# Fitting an antibody Fv to a Brevibacillus response regulator

## The starting interface

The starting design is an antibody Fv modelled against a Brevibacillus response regulator, a protein with a CheY-like receiver domain and a winged-helix DNA-binding domain. The target sequence may cover only one domain. All structures and binding effects here are computed predictions, not experimental measurements.

Target: MNSTVDNMKISLGEDCYLDIEQEVIVKDGMERALSRTMFKVLRYLAEKMGEERTPTELIRRGWGKNSTIQKDALYVVIKRIRERLEDDPSKPQCLVSNYGKGYVLYPRKKKKALSK

Starting Fv: VH: DVQLQESGPSLVKPSQTLSLTCSVTGDSITDHGWSWIRKFPGNRLEYMGYVGYDGKAGYNPSLKSRISITRDTSKNQYYLDLNSVTTEDTATYYCANGSLKYWGQGTLVTVSA VL: DIVLTQSPATLSVTPGNSVSLSCRASQSVGMAFHWYQQKSHESPRLLIKAALLRESGIPSRFSGSGSGTDFTLSINSVETEDFGMYFCQQSYGPIYTFGGGTKLEIK

Structure prediction before any mutation:
Amino acid sequence: MNSTVDNMKISLGEDCYLDIEQEVIVKDGMERALSRTMFKVLRYLAEKMGEERTPTELIRRGWGKNSTIQKDALYVVIKRIRERLEDDPSKPQCLVSNYGKGYVLYPRKKKKALSK
Amino acid sequence: DVQLQESGPSLVKPSQTLSLTCSVTGDSITDHGWSWIRKFPGNRLEYMGYVGYDGKAGYNPSLKSRISITRDTSKNQYYLDLNSVTTEDTATYYCANGSLKYWGQGTLVTVSA
Amino acid sequence: DIVLTQSPATLSVTPGNSVSLSCRASQSVGMAFHWYQQKSHESPRLLIKAALLRESGIPSRFSGSGSGTDFTLSINSVETEDFGMYFCQQSYGPIYTFGGGTKLEIK
């Protein structure tokens, strides 16, 4: 990929990346659509992978500086991102929440493939 | 950049309360998490707990009945109180941000009669 | 409690040689795993975050690998400034834990 195309993709770990132009997750070669809000939140997390982001920060990125949006709306967005990103959304390994500290995005690590 | 500085007594008597202050400069403590860590003689590190972005705290279960972590956003400071100390609480105490990227310099606290 | 077991406890090395430090978690921590260096009379310094990601300003001779329960810090061509203590840390739960440390010393 040339440098211009490289700026259009953010790695999310093994066989997983965020396509900035198309606003999709590409995971194991399959595109997974993101809403505009999901894309904004995920992009912000991915730009500083490994760093904690608070609910307030994520709400501002997803919905703008308007403070009327409640955390419940963020929790729905996080759940929907996990459904597209995680190998098991009920046991998140990439988009992890730590109560009181915020959310962190970790790189995806594939489990070893079993021999056929 | 964020800077953290511990302050407080270097000597505390057994059964008393150890009280430390972390002063934060370079950023507001509001909407972030903040931690206390200690290092015992022999180089063992222990995560003591945190005060979260909402002002609520979480504590290491080994310290739960004795520890309090609070903050004062108007002073840009957060605090450690450790009750009923013994000589086993002698350690270097560090404040740090939530992700443990930025650390204070550490302050040695000796618990001795 | 997630126990992190570091090995070896002490590692003696001649500058210029390469080393690997090991840390094993008592349960999976995914990629919520970090490496620190602490030199005498200094605070811990973050080297590697999220198992793999070198922190800004950390020399490229430091690298991390692993996931889940088994993690490795590699130092290619050790320099004299690299001697000191190395700690692993997990952030999977809200109450973090540290490994017991590996002392890297001159042979």
């Amino acid at each position: 990929m040339n440098s211009t195309v490289d700026n259009m993709k953010i790695s999310l770990g093994e066989d997983c990346y965020l396509d900035i132009e198309q606003e999709v997750i590409v995971k194991d070669g399959m595109e997974r659509a993101l809403s505009r809000t999901m894309f904004k939140v995920l992009r912000y997390l991915a730009e500083k992978m490994g760093e904690e982001r608070t609910p307030t920060e994520l709400i501002r990125r997803g919905w703008g500086k308007n403070s009327t949006i409640q955390k419940d709306a963020l929790y729905v967005v996080i759940k929907r991102i996990r459904e597209r990103l995680e190998d098991d959304p009920s046991k998140p390994q990439c988009l992890v929440s730590n109560y009181g500290k915020g959310y962190v995005l970790y790189p995806r690590k594939k489990k070893k493939a079993l021999s056929k | 950049d964020v800077q953290l500085q511990e302050s407080g007594p270097s000597l505390v008597k057994p059964s008393q309360t150890l009280s430390l202050t972390c002063s934060v400069t370079g950023d507001s403590i509001t909407d972030h998490g903040w931690s206390w860590i200690r290092k015992f003689p022999g180089n063992r590190l222990e995560y003591m707990g945190y005060v979260g972005y909402d002002g609520k705290a979480g504590y290491n279960p080994s310290l739960k009945s004795r520890i309090s972590i609070t903050r004062d956003t108007s002073k840009n400071q957060y605090y450690l109180d450790l009750n009923s100390v013994t000589t086993e609480d002698t350690a270097t105490y560090y404040c740090a941000n939530g992700s443990l990227k930025y650390w204070g310099q550490g302050t040695l606290v000796t618990v001795s009669a | 409690d997630i126990v992190l077991t570091q090995s070896p406890a002490t590692l003696s090395v001649t500058p210029g040689n390469s080393v690997s430090l090991s840390c094993r978690a008592s349960q999976s921590v995914g990629m919520a795993f970090h490496w620190y260096q602490q030199k005498s009379h200094e605070s811990p310094r973050l080297l590697i975050k999220a198992a793999l990601l070198r922190e800004s300003g950390i020399p490229s001779r430091f690298s991390g690998s692993g996931s889940g329960t088994d993690f490795t810090l590699s130092i290619n061509s050790v320099e004299t400034e690299d001697f000191g203590m190395y700690f692993c840390q997990q952030s999977y739960g809200p109450i973090y834990t540290f490994g017991g440390g590996t002392k890297l010393e001159i042979k």

Residues are numbered sequentially along each chain, rather than by an antibody convention.

The heavy chain meets the target mainly through CDR-H2. Heavy-chain Y53 lies against target T54, P55, G100 and K101, while heavy-chain Y50 touches target K101 and hydrogen-bonds to the backbone of target Y99. That lysine also makes hydrogen bonds with heavy-chain Y47, light-chain Y96 and the backbone of light-chain P94.

Light-chain M31, A32, A50 and S91 surround target Y106, and light-chain K49 forms a salt bridge with target E51. Each mutant is built on the current lead, the best design so far, and compared with it.

## Around target Y99 and K101

The first mutant carries heavy-chain D54I, and its predicted binding is weaker. The aspartate only grazes target Y99, and isoleucine makes no consistent contact. So small a change explains little, although an exposed loop position may suit a polar residue better than a hydrophobic one.

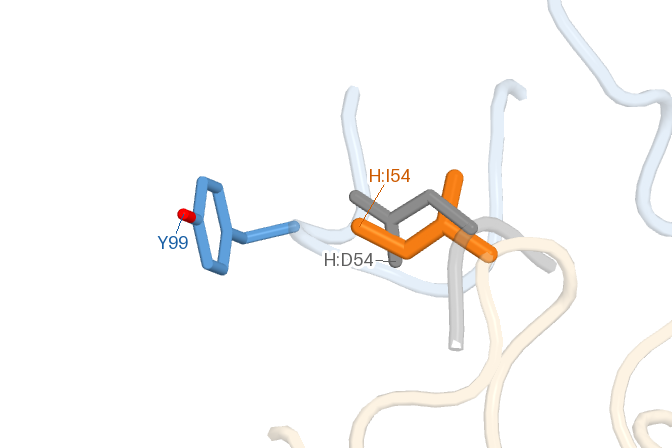
Heavy-chain D54I near target Y99, with the old side chain gray, the new one orange and target residues blue. The close-ups each come from a single predicted structure, whose polar contacts are dashed; a bond that most other predictions lack is treated as absent in the text.

Light-chain P94H leaves predicted binding about the same. Histidine rests against target Y99, but the backbone hydrogen bond from this position to target K101 disappears, as does the one from heavy-chain Y50 to target Y99. The new packing may offset these losses.

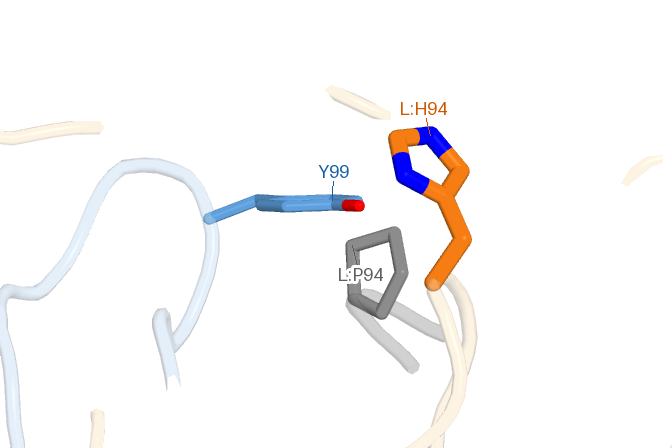
Light-chain P94H beside target Y99, with the earlier binder superimposed on the mutant's pose.

Combining heavy-chain Y50D with light-chain M31L has a strongly negative predicted effect. The tyrosine had contacted target Y99 and K101, and the methionine had reached target Y106, P107 and K109. The mutant cannot be placed reliably on the target, and either mutation could be responsible.

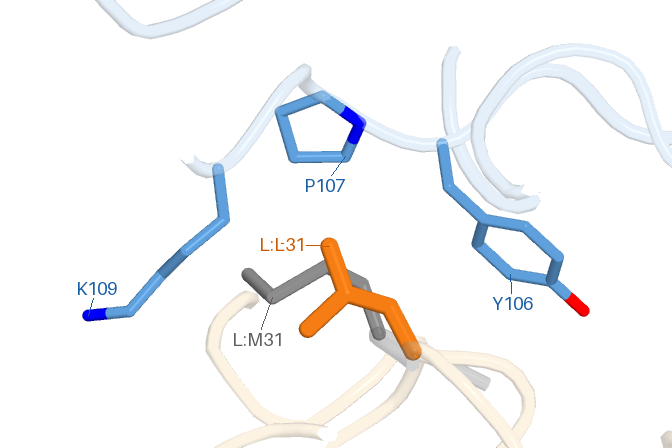
Light-chain M31L with target Y106, P107 and K109.

With heavy-chain Y53F, predicted binding is essentially unchanged. Phenylalanine keeps the packing against target P55, G100 and K101 and the backbone hydrogen bond to G100, while trading target T54 for K71. A few contacts shift elsewhere, and heavy-chain Y50 again loses its hydrogen bond. The hydroxyl at position 53 appears dispensable here.

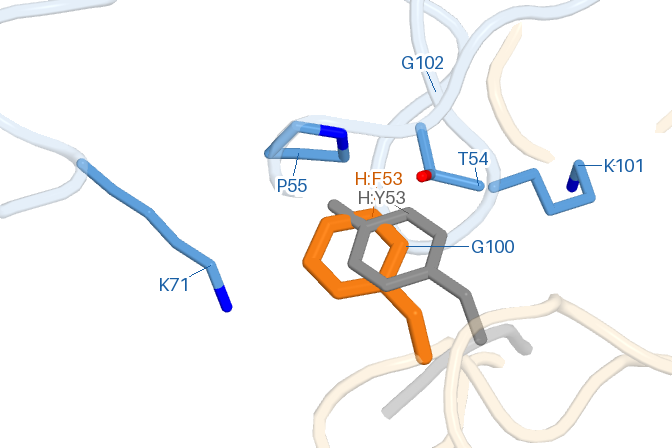
Heavy-chain Y53F among target T54, P55, K71, G100 and K101.

## The CDR-H1 and CDR-H2 loops

Heavy-chain D31E scores level with the current lead in the predictions. Both acids only brush target T54 and T56, so this edge of the site seems to tolerate an extra methylene with the charge retained.

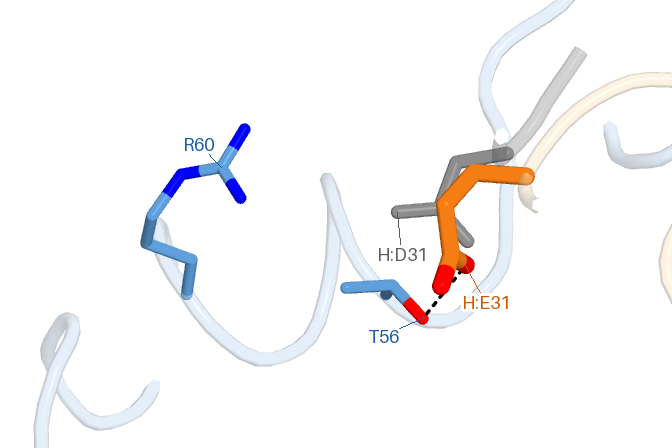
Heavy-chain D31E near target T56 and R60.

Predicted binding is weaker when heavy-chain Y53E is paired with heavy-chain K56S. Glutamate gains a salt bridge to target K71 and keeps its P55 contact and backbone hydrogen bond, but no longer packs against target T54, G100 or K101. Serine loses the lysine's faint contact with target Y99. One exposed ion pair may be poor compensation for a broad aromatic surface, though the two mutations cannot be separated.

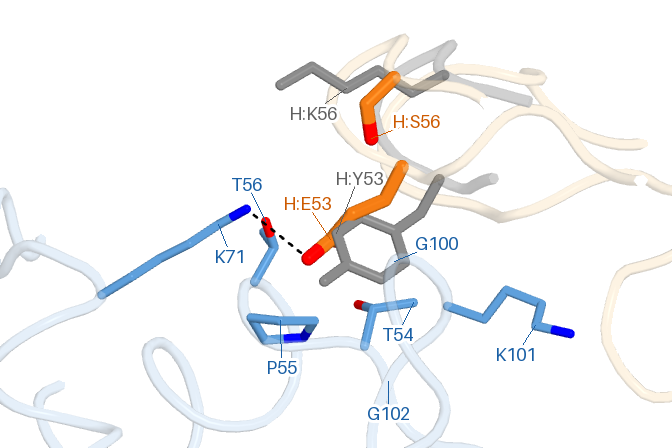
Heavy-chain Y53E and K56S, with target T54, P55, K71, G100 and K101.

The mutant with heavy-chain Y50S and Y53F scores below the current lead in predicted binding. Phenylalanine preserves the contacts at position 53, whereas serine loses the hydrogen bond to target Y99 and scarcely reaches target K101. Because Y53F alone is neutral, Y50S is the likely cause. That hydrogen bond has already vanished twice without a net penalty, which points to the ring's packing against the lysine as the more valuable contact.

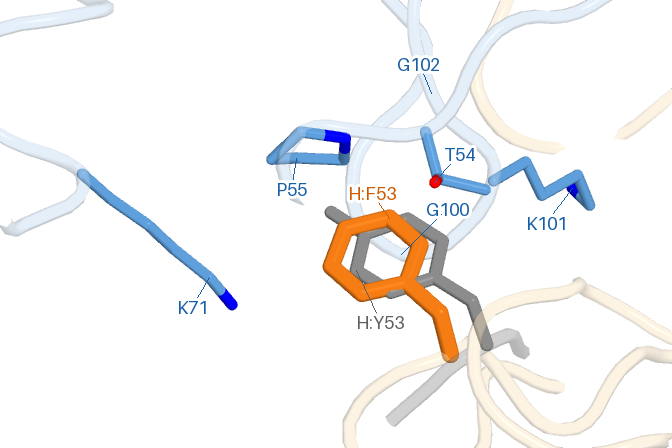
Heavy-chain Y53F with target T54, P55, K71, G100 and K101.

Heavy-chain D31K together with heavy-chain G52A makes predicted binding much weaker. The original residues lie lightly against target T54 and T56, and target G100, respectively, and the mutant has no dependable bound model. A lysine near target R60 could be repelled, or replacing glycine could alter the loop, but neither idea is tested alone.

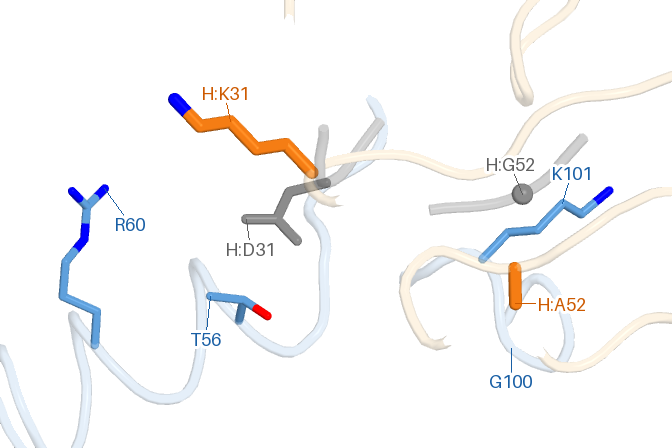
Heavy-chain D31K and G52A, with target T56, R60, G100 and K101.

For heavy-chain G52R with light-chain A32P, the predicted effect is sharply negative. The binding mode becomes uncertain, so new contacts cannot be read. Arginine would bring bulk and positive charge close to target G100 and K101. Proline, replacing an alanine that touches target Y106, could distort CDR-L1.

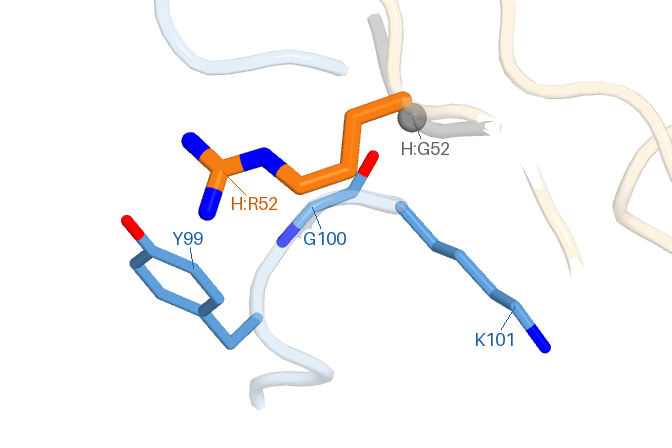
Heavy-chain G52R near target Y99, G100 and K101, with the mutant superimposed on the lead's pose.

Heavy-chain Y50I and D54S together score far below the current lead, with no trustworthy predicted complex. Isoleucine is hydrophobic but lacks the flat ring that lay against target K101, and serine replaces the acid near target Y99. Every replacement of heavy-chain Y50 has lowered the prediction, though always alongside another mutation.

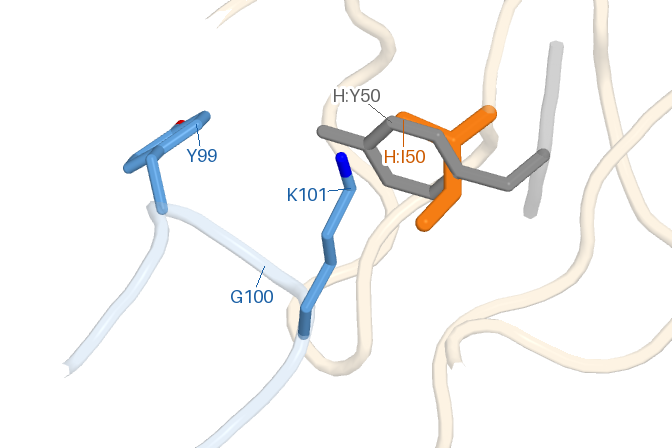
Heavy-chain Y50I with target Y99, G100 and K101.

Pairing heavy-chain Y53R with light-chain G30D gives much weaker predicted binding. The tyrosine had covered a patch flanked by target K71 and K101, while the glycine had only skimmed target Q93. Charge repulsion at the arginine is plausible, but the mutant's placement is too uncertain to show it.

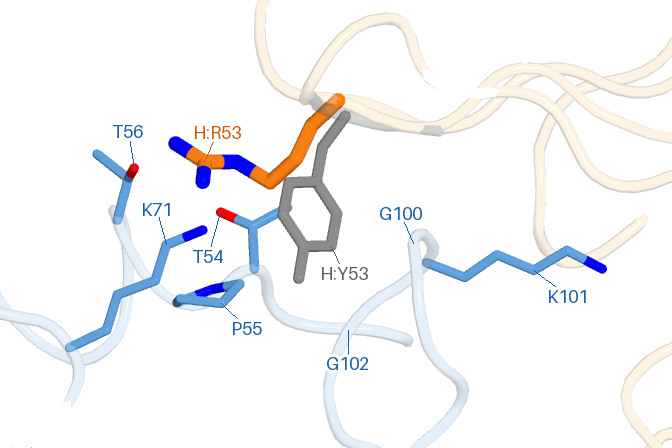
Heavy-chain Y53R among target T54, P55, K71, G100 and K101, with the mutant superimposed on the lead's pose.

## The light-chain face and neighbouring heavy-chain loops

The predicted effect of heavy-chain D54S with heavy-chain S99E is negative. Position 54 loses its slight contact with target Y99. In CDR-H3, where serine touched target E52, glutamate packs against E51 and E52 and hydrogen-bonds to the E52 backbone. It also puts a negative charge beside E51, which may outweigh the added contacts, although D54S could contribute too.

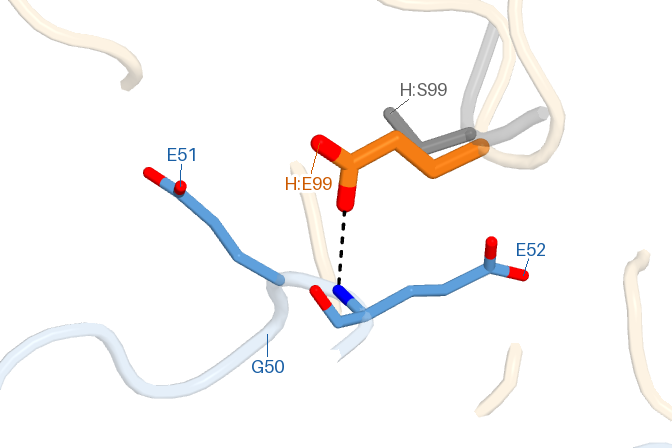
Heavy-chain S99E beside target G50, E51 and E52.

Light-chain Y92A makes predicted binding stronger. The tyrosine had only marginal contact with target Q93 and N98, and alanine has no lasting contact. Elsewhere, heavy-chain D31 settles against target T56 and heavy-chain Y50 loses its hydrogen bond. Removing a little-used ring may let the Fv seat better, but the contacts do not establish why. This mutant becomes the current lead, and Y92A is carried forward.

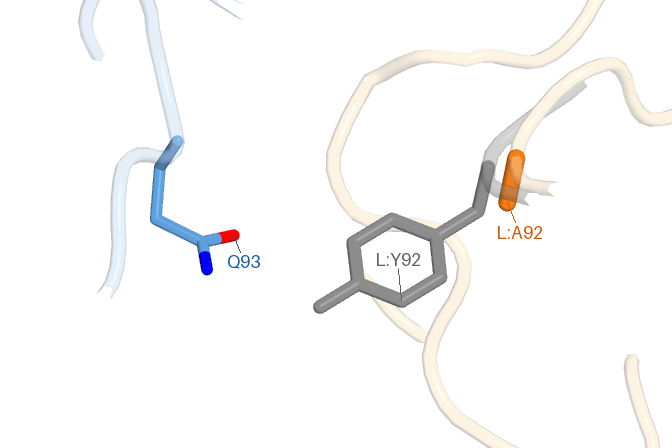
Light-chain Y92A near target Q93.

On this background, light-chain M31V scores below the current lead in predicted binding. Methionine spans target Y106 and P107, while valine touches only Y106. The shorter, branched side chain probably lacks the reach to cover both rings.

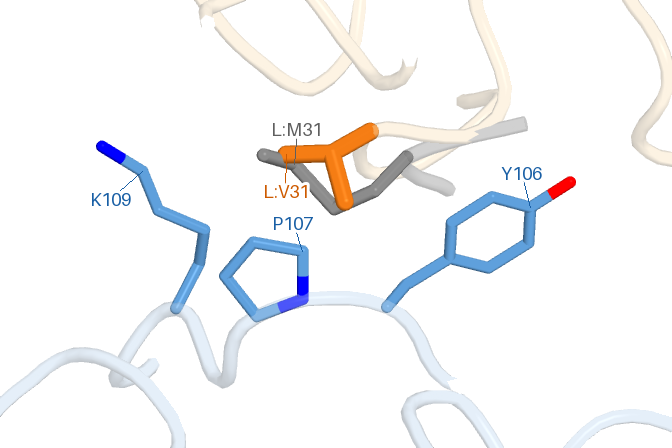
Light-chain M31V with target Y106, P107 and K109.

Heavy-chain Y53R, now on its own, has a large negative predicted effect. No reliable bound arrangement replaces the tyrosine's contacts with target T54, P55, G100 and K101. Arginine alone is therefore enough to disrupt the prediction, plausibly by removing the ring and adding positive charge between two target lysines.

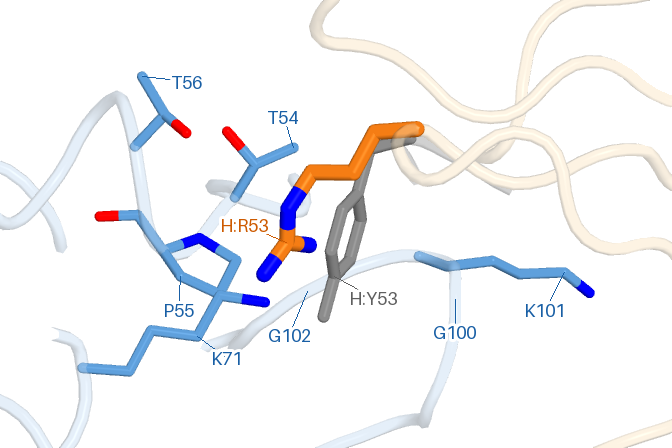
Heavy-chain Y53R with target T54, P55, K71, G100 and K101, the mutant being superimposed on the lead's pose.

Adding light-chain P94H to the current lead makes no clear predicted difference. As before, it exchanges a backbone hydrogen bond to target K101 for packing against target Y99. Light-chain K49 also gains contact with target G50, but the lead keeps its proline.

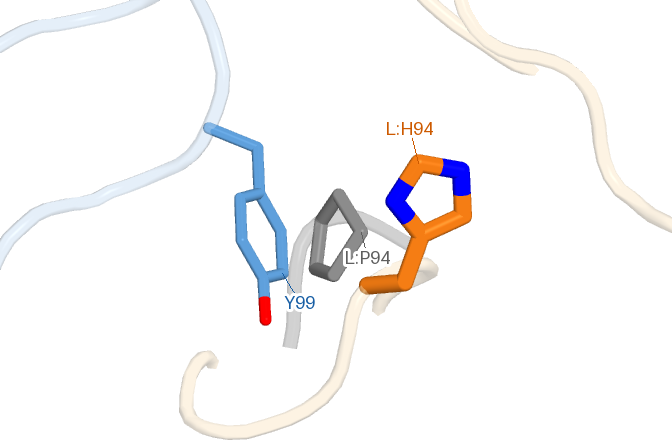
Light-chain P94H beside target Y99, with the earlier binder superimposed on the mutant's pose.

With heavy-chain G52N and light-chain L52I, predicted binding is stronger. Where glycine hardly met target G100, asparagine hydrogen-bonds to its backbone and lies against target K101. Isoleucine turns leucine's glancing contact with target P107 into steady packing.

Their surroundings adjust as well. Heavy-chain Y53 gives up its contacts with target G100 and hydrogen-bonds to target K71, heavy-chain H32 bonds to and packs against target E57, and light-chain Y96 stops packing against target K101. Both mutations add plausible contacts, so neither can take sole credit, and both are kept. Evidently heavy-chain position 52 has room for a side chain, despite the earlier alanine and arginine mutants.

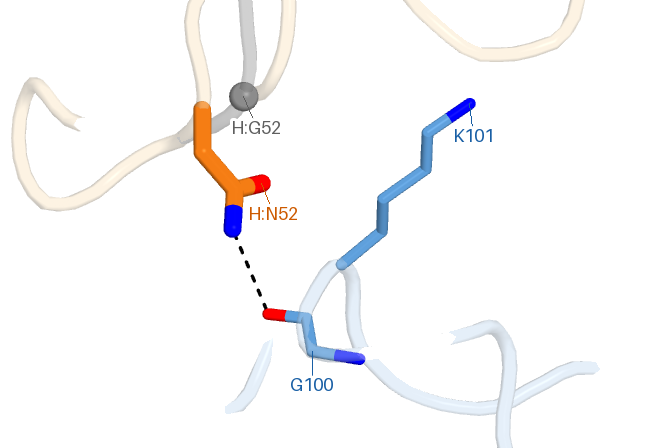
Heavy-chain G52N with target G100 and K101.

## The complete interface

The best design overall carries heavy-chain G52N and light-chain L52I and Y92A. Its predicted binding is much stronger than that of the starting Fv, and its interface is modelled with confidence.

Final Fv: VH: DVQLQESGPSLVKPSQTLSLTCSVTGDSITDHGWSWIRKFPGNRLEYMGYVNYDGKAGYNPSLKSRISITRDTSKNQYYLDLNSVTTEDTATYYCANGSLKYWGQGTLVTVSA VL: DIVLTQSPATLSVTPGNSVSLSCRASQSVGMAFHWYQQKSHESPRLLIKAAILRESGIPSRFSGSGSGTDFTLSINSVETEDFGMYFCQQSAGPIYTFGGGTKLEIK

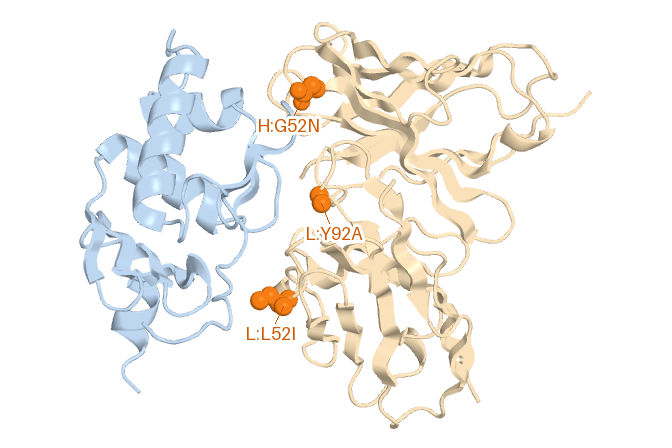
The final complex, with the target pale blue, the binder pale orange and side chains that differ from the start shown as orange spheres.

Around target G100 and K101, the predictions favor an aromatic ring at heavy-chain position 50 to lie along the lysine, with hydrogen bonds from light-chain P94 and Y96. A compact polar asparagine fits at heavy-chain position 52. Target T54 and P55 call for another ring at heavy-chain position 53, where phenylalanine matches tyrosine in the starting design.

Target Y106 and P107 form the other main patch. The models favor nonpolar cover here, from a long methionine at light-chain position 31, alanines at 32 and 50, isoleucine at 52 and leucine at 53, with light-chain S91 supplying a hydrogen bond. At the rim, light-chain position 92 does better with alanine than tyrosine.

Complementary charges complete the modelled site: heavy-chain D31 pairs with target R60, while light-chain K49 and heavy-chain K101 pair with target E51. The predictions argue against arginine at heavy-chain position 53, isoleucine at heavy-chain position 54 and valine at light-chain position 31. Less certainly, because the evidence comes from double mutants, they also discourage removing the heavy-chain Y50 ring, trading the heavy-chain Y53 ring for an acid, or adding negative charge beside target E51.